The target is a DUF3224 domain-containing protein from Actinomycetes.

Target sequence: MTSTTGTFTVAEFNPQPYSAQVETGLPNGYVLMRKEFSGAISGTAYTQFVFAFDEQRGGTYVAMESFTGSIDGLEGTCNIAHSATATGGDRSHELVIIVPGSGTGALAGISGTGSIVIDTDGTHHLNLDYNIAS

Starting nanobody, numbered sequentially along its chain: EVQLQASGGGLVQPGGSLRLSCAASGIIIFYARMSWYRQAPGKQREVVATILFLGETLYQDSVEGRFTISRDMAKNTVYLQMNSLKPEDTAVYFCNAAKIDDPGNQYWGQGTQVTVSS

Predicted starting complex, target first:
């Protein structure tokens, strides 16, 4: 189990047209993003991001990311899935997973978990705890 | 053109409360990171509170529990509710915005003075 970290910014943020087939108690949305990573995790990710959210009740997002770049100098690709709930401004129910079977190149066989930590100025840190099986 | 208009500062006694407002135009605050910064005389400008796209809030340790950032989408306005004010909260307060996909290009409002003294 190896721990590593990188920072990321959103370089593209493209809300998509979306009309839910079922109207629920929360507005839904769908966004396509491109993220740029720096640090021991460096490279680019393309993110499918869906959410249900309202200012009074909060909400939840779920994201699937396709990453290309380097993790601790290991070059390749993988998928990272993540989600979190914001209720009253608090972040909870966080999930960050490196999707098993998604790795290529030097990342082949990678799996793990992680967290996203956000600084007061809004800077995002991705932390990963990973293993590489052969 | 992005414009941010901050208001609501004033003079208050220790333990008192103030509510700052930041009316935004030229930017949709839901699709922006919105923050309040403050600058005391002779000190560097520092981030006090931030609200993110899906309503996550982040606070400087010294104000957590006393200050609350919020937003009103209908008015395109961000607020800072400041309770239990202390003399060390005395500063000029600035509203700050960054579009989610252009975080290096920040927009600043003119400051509003908050003074906490007995």

All structures and effects described here come from computer predictions, and none has been confirmed by experiment.

What happens when the binder takes Tyr31Ile in CDR1, Leu58Val in CDR2 and Lys99Arg in CDR3?

Computed binding drops sharply, so the starting design remains the parent. In that parent, Tyr31 rests against target Phe13 and Pro15, Leu58 meets target Ile118, and Lys99 has no steady partner. The mutant cannot be placed reliably on the target. Losing the ring at position 31 may matter, but the swaps cannot be judged separately.

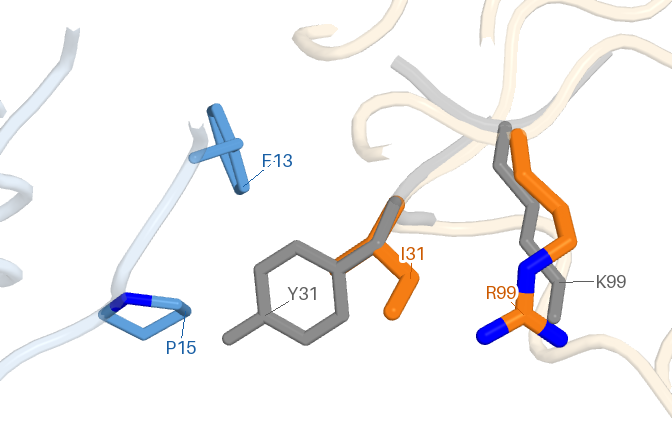
Tyr31Ile and Lys99Arg are overlaid on the parent's pose, with old side chains gray, new ones orange, and target Phe13 and Pro15 blue. In every panel, a dashed line is a polar contact in that particular model; the text follows the consensus of the predictions, so the two can differ.

How does a mutant with Arg33Phe in CDR1 and Leu52Pro and Phe53Asn in CDR2 fare?

It is a much poorer predicted binder, with no dependable pose. The parent's Arg33 hydrogen-bonds to the backbone of target Asp121, its Leu52 touches target Ile118, and its Phe53 nestles among target Phe13, Phe49 and Phe51. Phenylalanine cannot supply arginine's hydrogen bond, proline may distort the loop, and asparagine probably suits the aromatic cluster poorly.

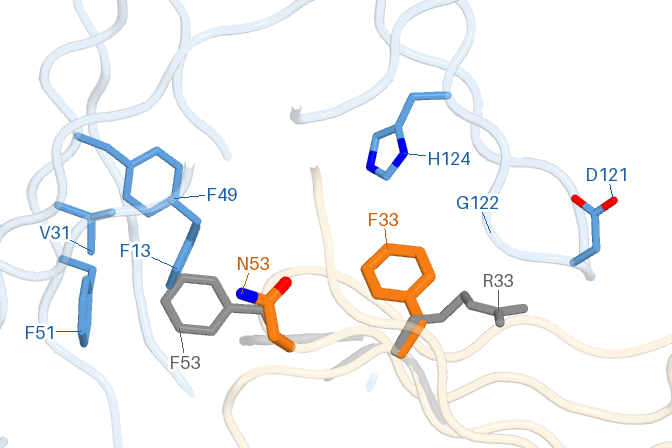
Phe53Asn and Arg33Phe are overlaid on the parent's pose, with target Phe13, Phe49, Phe51 and Asp121.

What do Tyr31Thr, Phe53Trp and Thr57Ser do together?

They are predicted to weaken binding greatly. The parent's Thr57, in CDR2, bonds backbone to backbone with target Gly89, which serine could also do in principle. Likelier culprits are the ring lost beside target Pro15 and the bulkier ring among the target's phenylalanines, though the mutant's placement is too uncertain to tell.

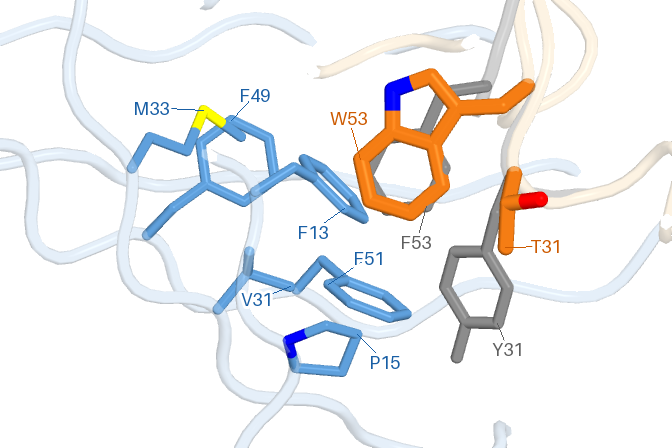
Phe53Trp and Tyr31Thr are laid onto the parent's pose near target Phe13, Pro15, Phe49 and Phe51.

What comes of Phe53Asp and Glu56Asp in CDR2, joined by Ile100Thr in CDR3?

Computed binding falls steeply, and no clear pose emerges. The parent's Glu56 forms a salt bridge with target Arg91, while its Ile100 lies against target Val10 and Phe13. Aspartate keeps the charge at 56 but shortens its reach. The other swaps bring charged or polar groups to greasy surfaces, where shedding water is probably costly.

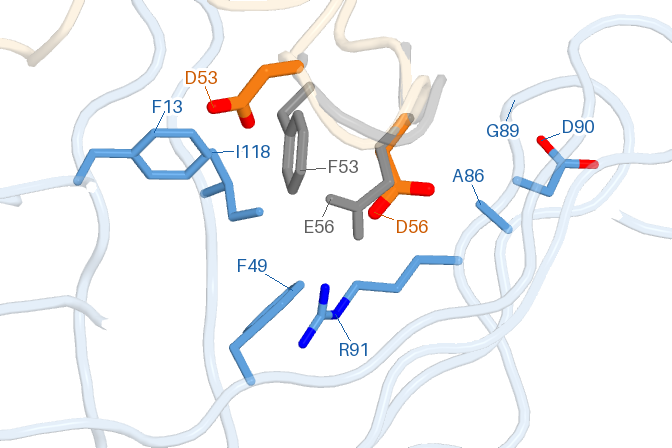
Phe53Asp and Glu56Asp appear on the parent's pose, with target Phe13, Phe49, Arg91 and Ile118.

How does the binder respond to Thr57Arg, Leu58Val and Asn105His?

Computed binding rises sharply, and this mutant becomes the parent with all three swaps. Arg57 keeps the backbone bond to target Gly89, lies against that residue and adds a hydrogen bond to the backbone of target Gly88. Glycines leave their backbone accessible, which may suit a long hydrogen-bond donor. Val58 touches target Asp119 and Thr120 as well as Ile118, which leucine already reached.

His105 in CDR3, like the asparagine before it, makes no lasting contact. Binder Arg33 and Tyr59 lose their hydrogen bonds to target Asp121 and Thr120, respectively. The contacts point to the CDR2 swaps as the source of the gain, but neither is isolated.

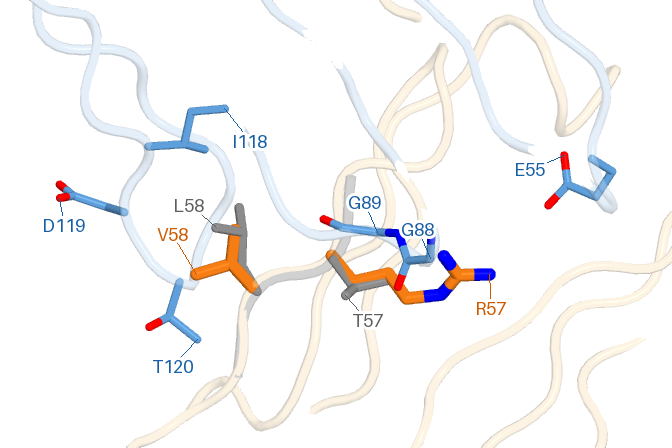
Leu58Val and Thr57Arg are shown with target Gly88, Gly89, Ile118, Asp119 and Thr120.

What if this parent receives Tyr31Phe, Arg57Tyr and Pro103Ala?

The result is a far poorer predicted binder. Phe31 still meets target Phe13 and Pro15. Tyr57 lies along the target's glycine loop and bonds to Gly88, but the backbone bond to Gly89 is gone. In CDR3, Ala103 only grazes target Thr9, where proline sat snugly. These losses may outweigh new contacts from binder Arg33 and Thr50 to target Asp121.

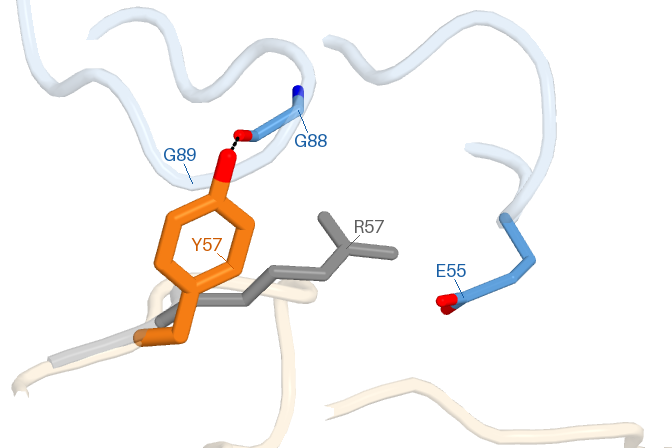
Arg57Tyr is shown beside target Glu55, Gly88 and Gly89.

Where do Arg57Phe, Ile100Lys and Asp102Val lead?

They are predicted to weaken binding severely, leaving the pose unresolved. Phenylalanine has no side-chain donor for the target's glycine loop, and lysine brings a charge to where binder Ile100 covered target Val10 and Phe13. Either could hurt. The parent's Asp102, in CDR3, only brushes target Val10, so its contacts reveal little.

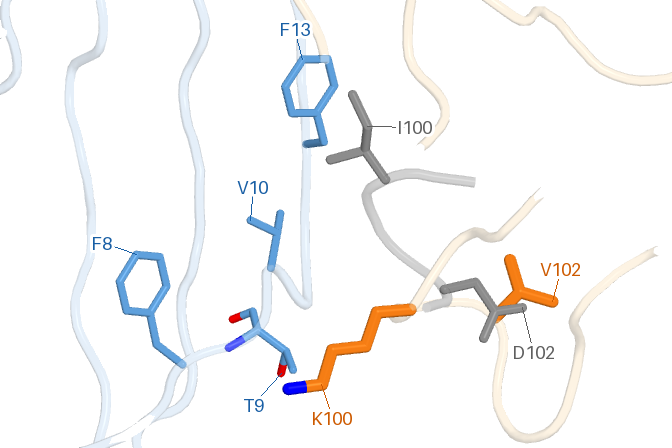
Ile100Lys and Asp102Val are overlaid on the parent's pose by target Phe8, Thr9, Val10 and Phe13.

What is the effect of Phe53Arg, Arg57Pro and Asp101Asn?

Computed binding goes down a long way, and the mutant finds no convincing position. Arginine at 53 would put a charge in the target's aromatic cluster. Proline at 57 lacks both a backbone NH and arginine's reach toward the glycine loop. Asn101 removes a charge from a CDR3 site that meets target Glu12 and Phe13, with unknown effect of its own.

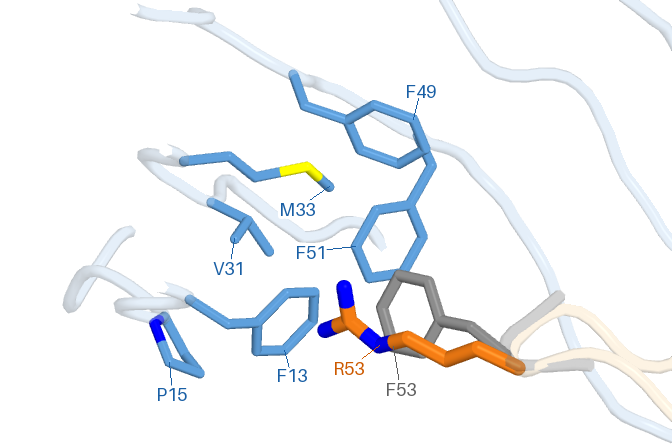
Phe53Arg is laid onto the parent's pose among target Phe13, Val31, Met33, Phe49 and Phe51.

How do Phe30Val in CDR1 and Leu54Trp and Glu56Pro in CDR2 work out?

This mutant is a much poorer predicted binder, and its contacts cannot be read reliably. The parent's Phe30 leans on the target's own Phe53, while its Leu54 sits in a pocket of target Phe49, Phe51, Phe53 and Tyr61. Valine may be too short for the first site and tryptophan too large for the second. Proline also forfeits the salt bridge to target Arg91.

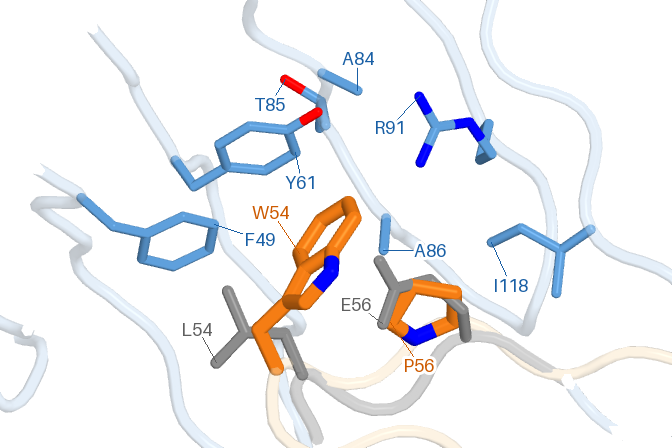
Leu54Trp and Glu56Pro are shown with target Phe49, Tyr61, Ala86 and Arg91.

What about Phe53His, Leu54Tyr and Ile100Val?

Predicted binding weakens greatly, with no trustworthy pose. Histidine and tyrosine bring polar groups toward the target's aromatic surface, and valine offers less bulk to target Val10 and Phe13. A need for closely fitted, nonpolar side chains is a plausible reading.

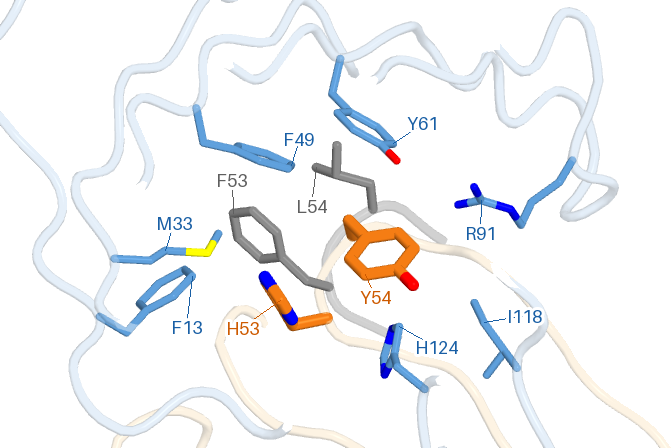
Leu54Tyr and Phe53His appear on the parent's pose, with target Phe13, Phe49, Tyr61 and His124.

What follows from Phe53Leu, Gly55Phe and Arg57Gly, all in CDR2?

Computed binding drops heavily. Phe55 reaches target Arg91, Ile116, Ile118 and His124, whereas glycine hardly met the target. Yet Leu53 keeps only target Phe13 from the aromatic cluster, Gly57 lets go of the glycine loop, and binder Glu56 loses its salt bridge. Other contacts shift too, and the added surface apparently cannot repay the losses.

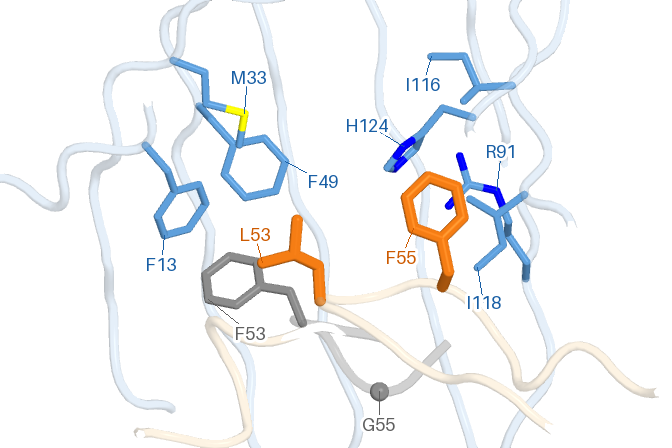
Phe53Leu and Gly55Phe are shown with target Phe13, Phe49, Arg91, Ile116, Ile118 and His124.

How does a mutant carrying Leu52Val, Leu54Phe and His105Asn compare?

It is a better predicted binder and becomes the new parent. Phe54 keeps leucine's aromatic partners and extends to target Gly59, Thr60 and Ala86, suggesting that a flat, nonpolar ring fills the pocket more fully. Val52 holds on to target Ile118 and adds His124, while binder Arg33 now touches target Gly122. Position 105 returns to asparagine, still without steady contact. The ring is an appealing explanation, but the gain belongs to the swaps as a set.

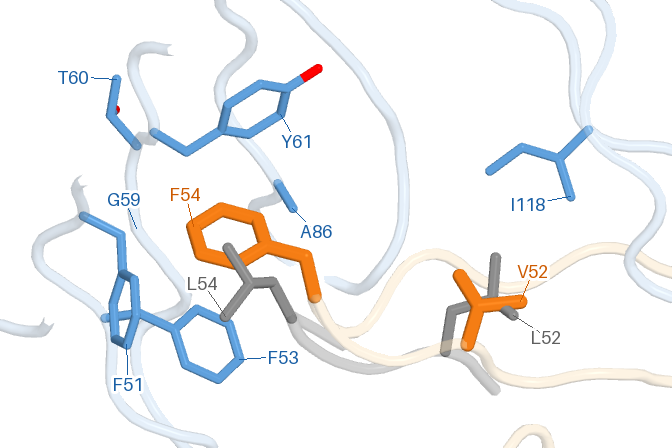
Leu54Phe and Leu52Val are shown with target Phe51, Phe53, Gly59, Thr60, Tyr61, Ala86 and Ile118.

What changes with Thr50Ser in CDR2, together with Phe53Ile and Ile100Thr?

Binding is predicted to weaken greatly. Ser50 keeps the hydrogen bond to the backbone of target Thr120 but no longer rests on Asp121. Ile53 retains target Phe13 and loses Phe49, and Thr100 trades target Val10 and Phe13 for Ala11. Among other shifts, binder Arg57 loses its backbone bond to target Gly89. Thinner hydrophobic contact probably contributes to the decline.

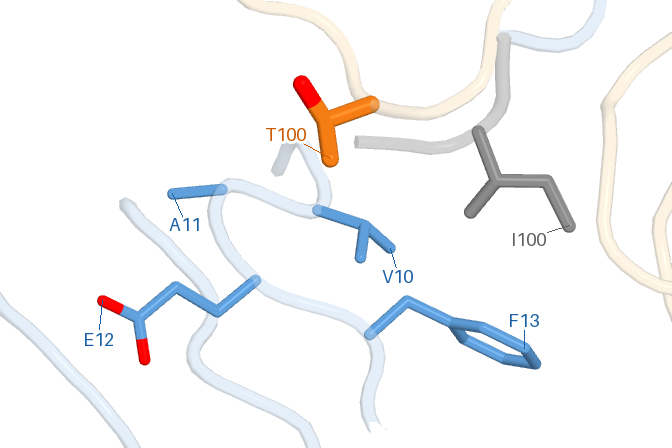
Ile100Thr is shown beside target Val10, Ala11, Glu12 and Phe13.

What do the CDR2 swaps Ile51Ser, Phe54Tyr and Glu56Gly bring?

Computed binding goes far down. Tyr54 keeps target Phe49 and Tyr61 but leaves the rest of the pocket, instead touching Ile118 and hydrogen-bonding to Arg91 and His124. Its hydroxyl may favor this different seat. Gly56 gives up the salt bridge, and binder Val52 loses target Ile118 and His124. Position 51 only skims target Glu55 either way, so its contacts explain nothing.

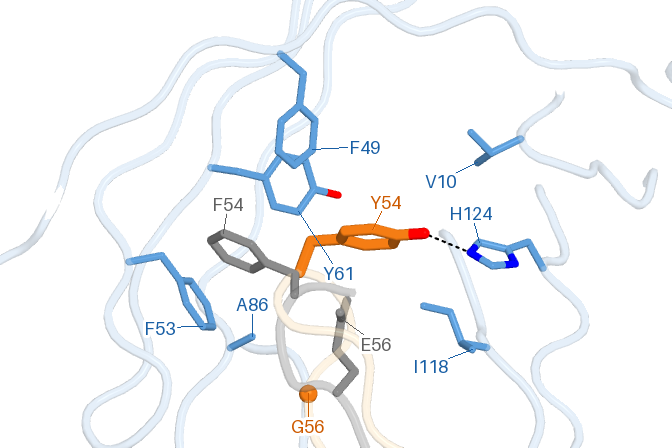
Phe54Tyr and Glu56Gly are shown with target Phe49, Phe53, Tyr61, Ala86, Ile118 and His124.

How does the binder fare with Tyr31Phe, Ile51Pro and Val58Phe?

It becomes a far poorer predicted binder with an uncertain pose, so the parent stands. Proline may disturb the strand leading into the CDR2 turn, and phenylalanine may crowd target Ile118, Asp119 and Thr120, where valine fits. Phe31 kept its contacts earlier, but that mutant also declined, so this swap cannot be called harmless.

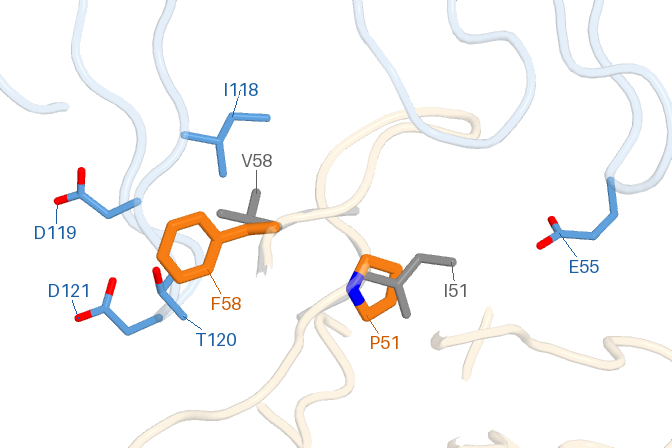
Val58Phe and Ile51Pro are overlaid on the parent's pose near target Glu55, Ile118, Asp119 and Thr120.

Which design comes out best overall?

It is the one carrying Leu52Val, Leu54Phe, Thr57Arg and Leu58Val, all in CDR2, and it is a far better predicted binder than the start.

Final sequence: EVQLQASGGGLVQPGGSLRLSCAASGIIIFYARMSWYRQAPGKQREVVATIVFFGERVYQDSVEGRFTISRDMAKNTVYLQMNSLKPEDTAVYFCNAAKIDDPGNQYWGQGTQVTVSS

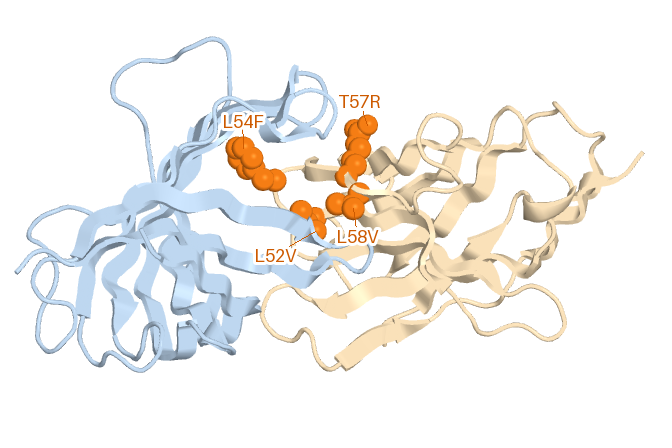
The whole final complex is shown with the target pale blue, the binder pale orange and the side chains that differ from the start as orange spheres.

What does this target want from a binder?

The predictions favor a nonpolar center on the target's aromatic strands. Binder Phe54 fills the pocket around target Phe49, Phe51, Phe53 and Tyr61, and binder Phe53 covers target Phe13 and Phe49. Flanking them, the favored design keeps rings at binder positions 30 and 31 and isoleucine at 100. Compact valines at 52 and 58 suit the surface around target Ile118.

At the rim, the predictions favor polar partners: binder Arg57 along the target's glycine loop and Glu56 paired with target Arg91. The best design also keeps Thr50 bonded to the backbone of target Thr120 and a salt bridge from framework Arg71 to target Glu55, although Arg71 is never varied.

Computed binding falls in mutants that replace binder Phe53, Glu56 or Ile100, put tyrosine or tryptophan at 54, add a ring at 55, 57 or 58, or introduce proline into CDR2. Because every mutant combines several swaps, these are patterns to avoid rather than verdicts on single residues.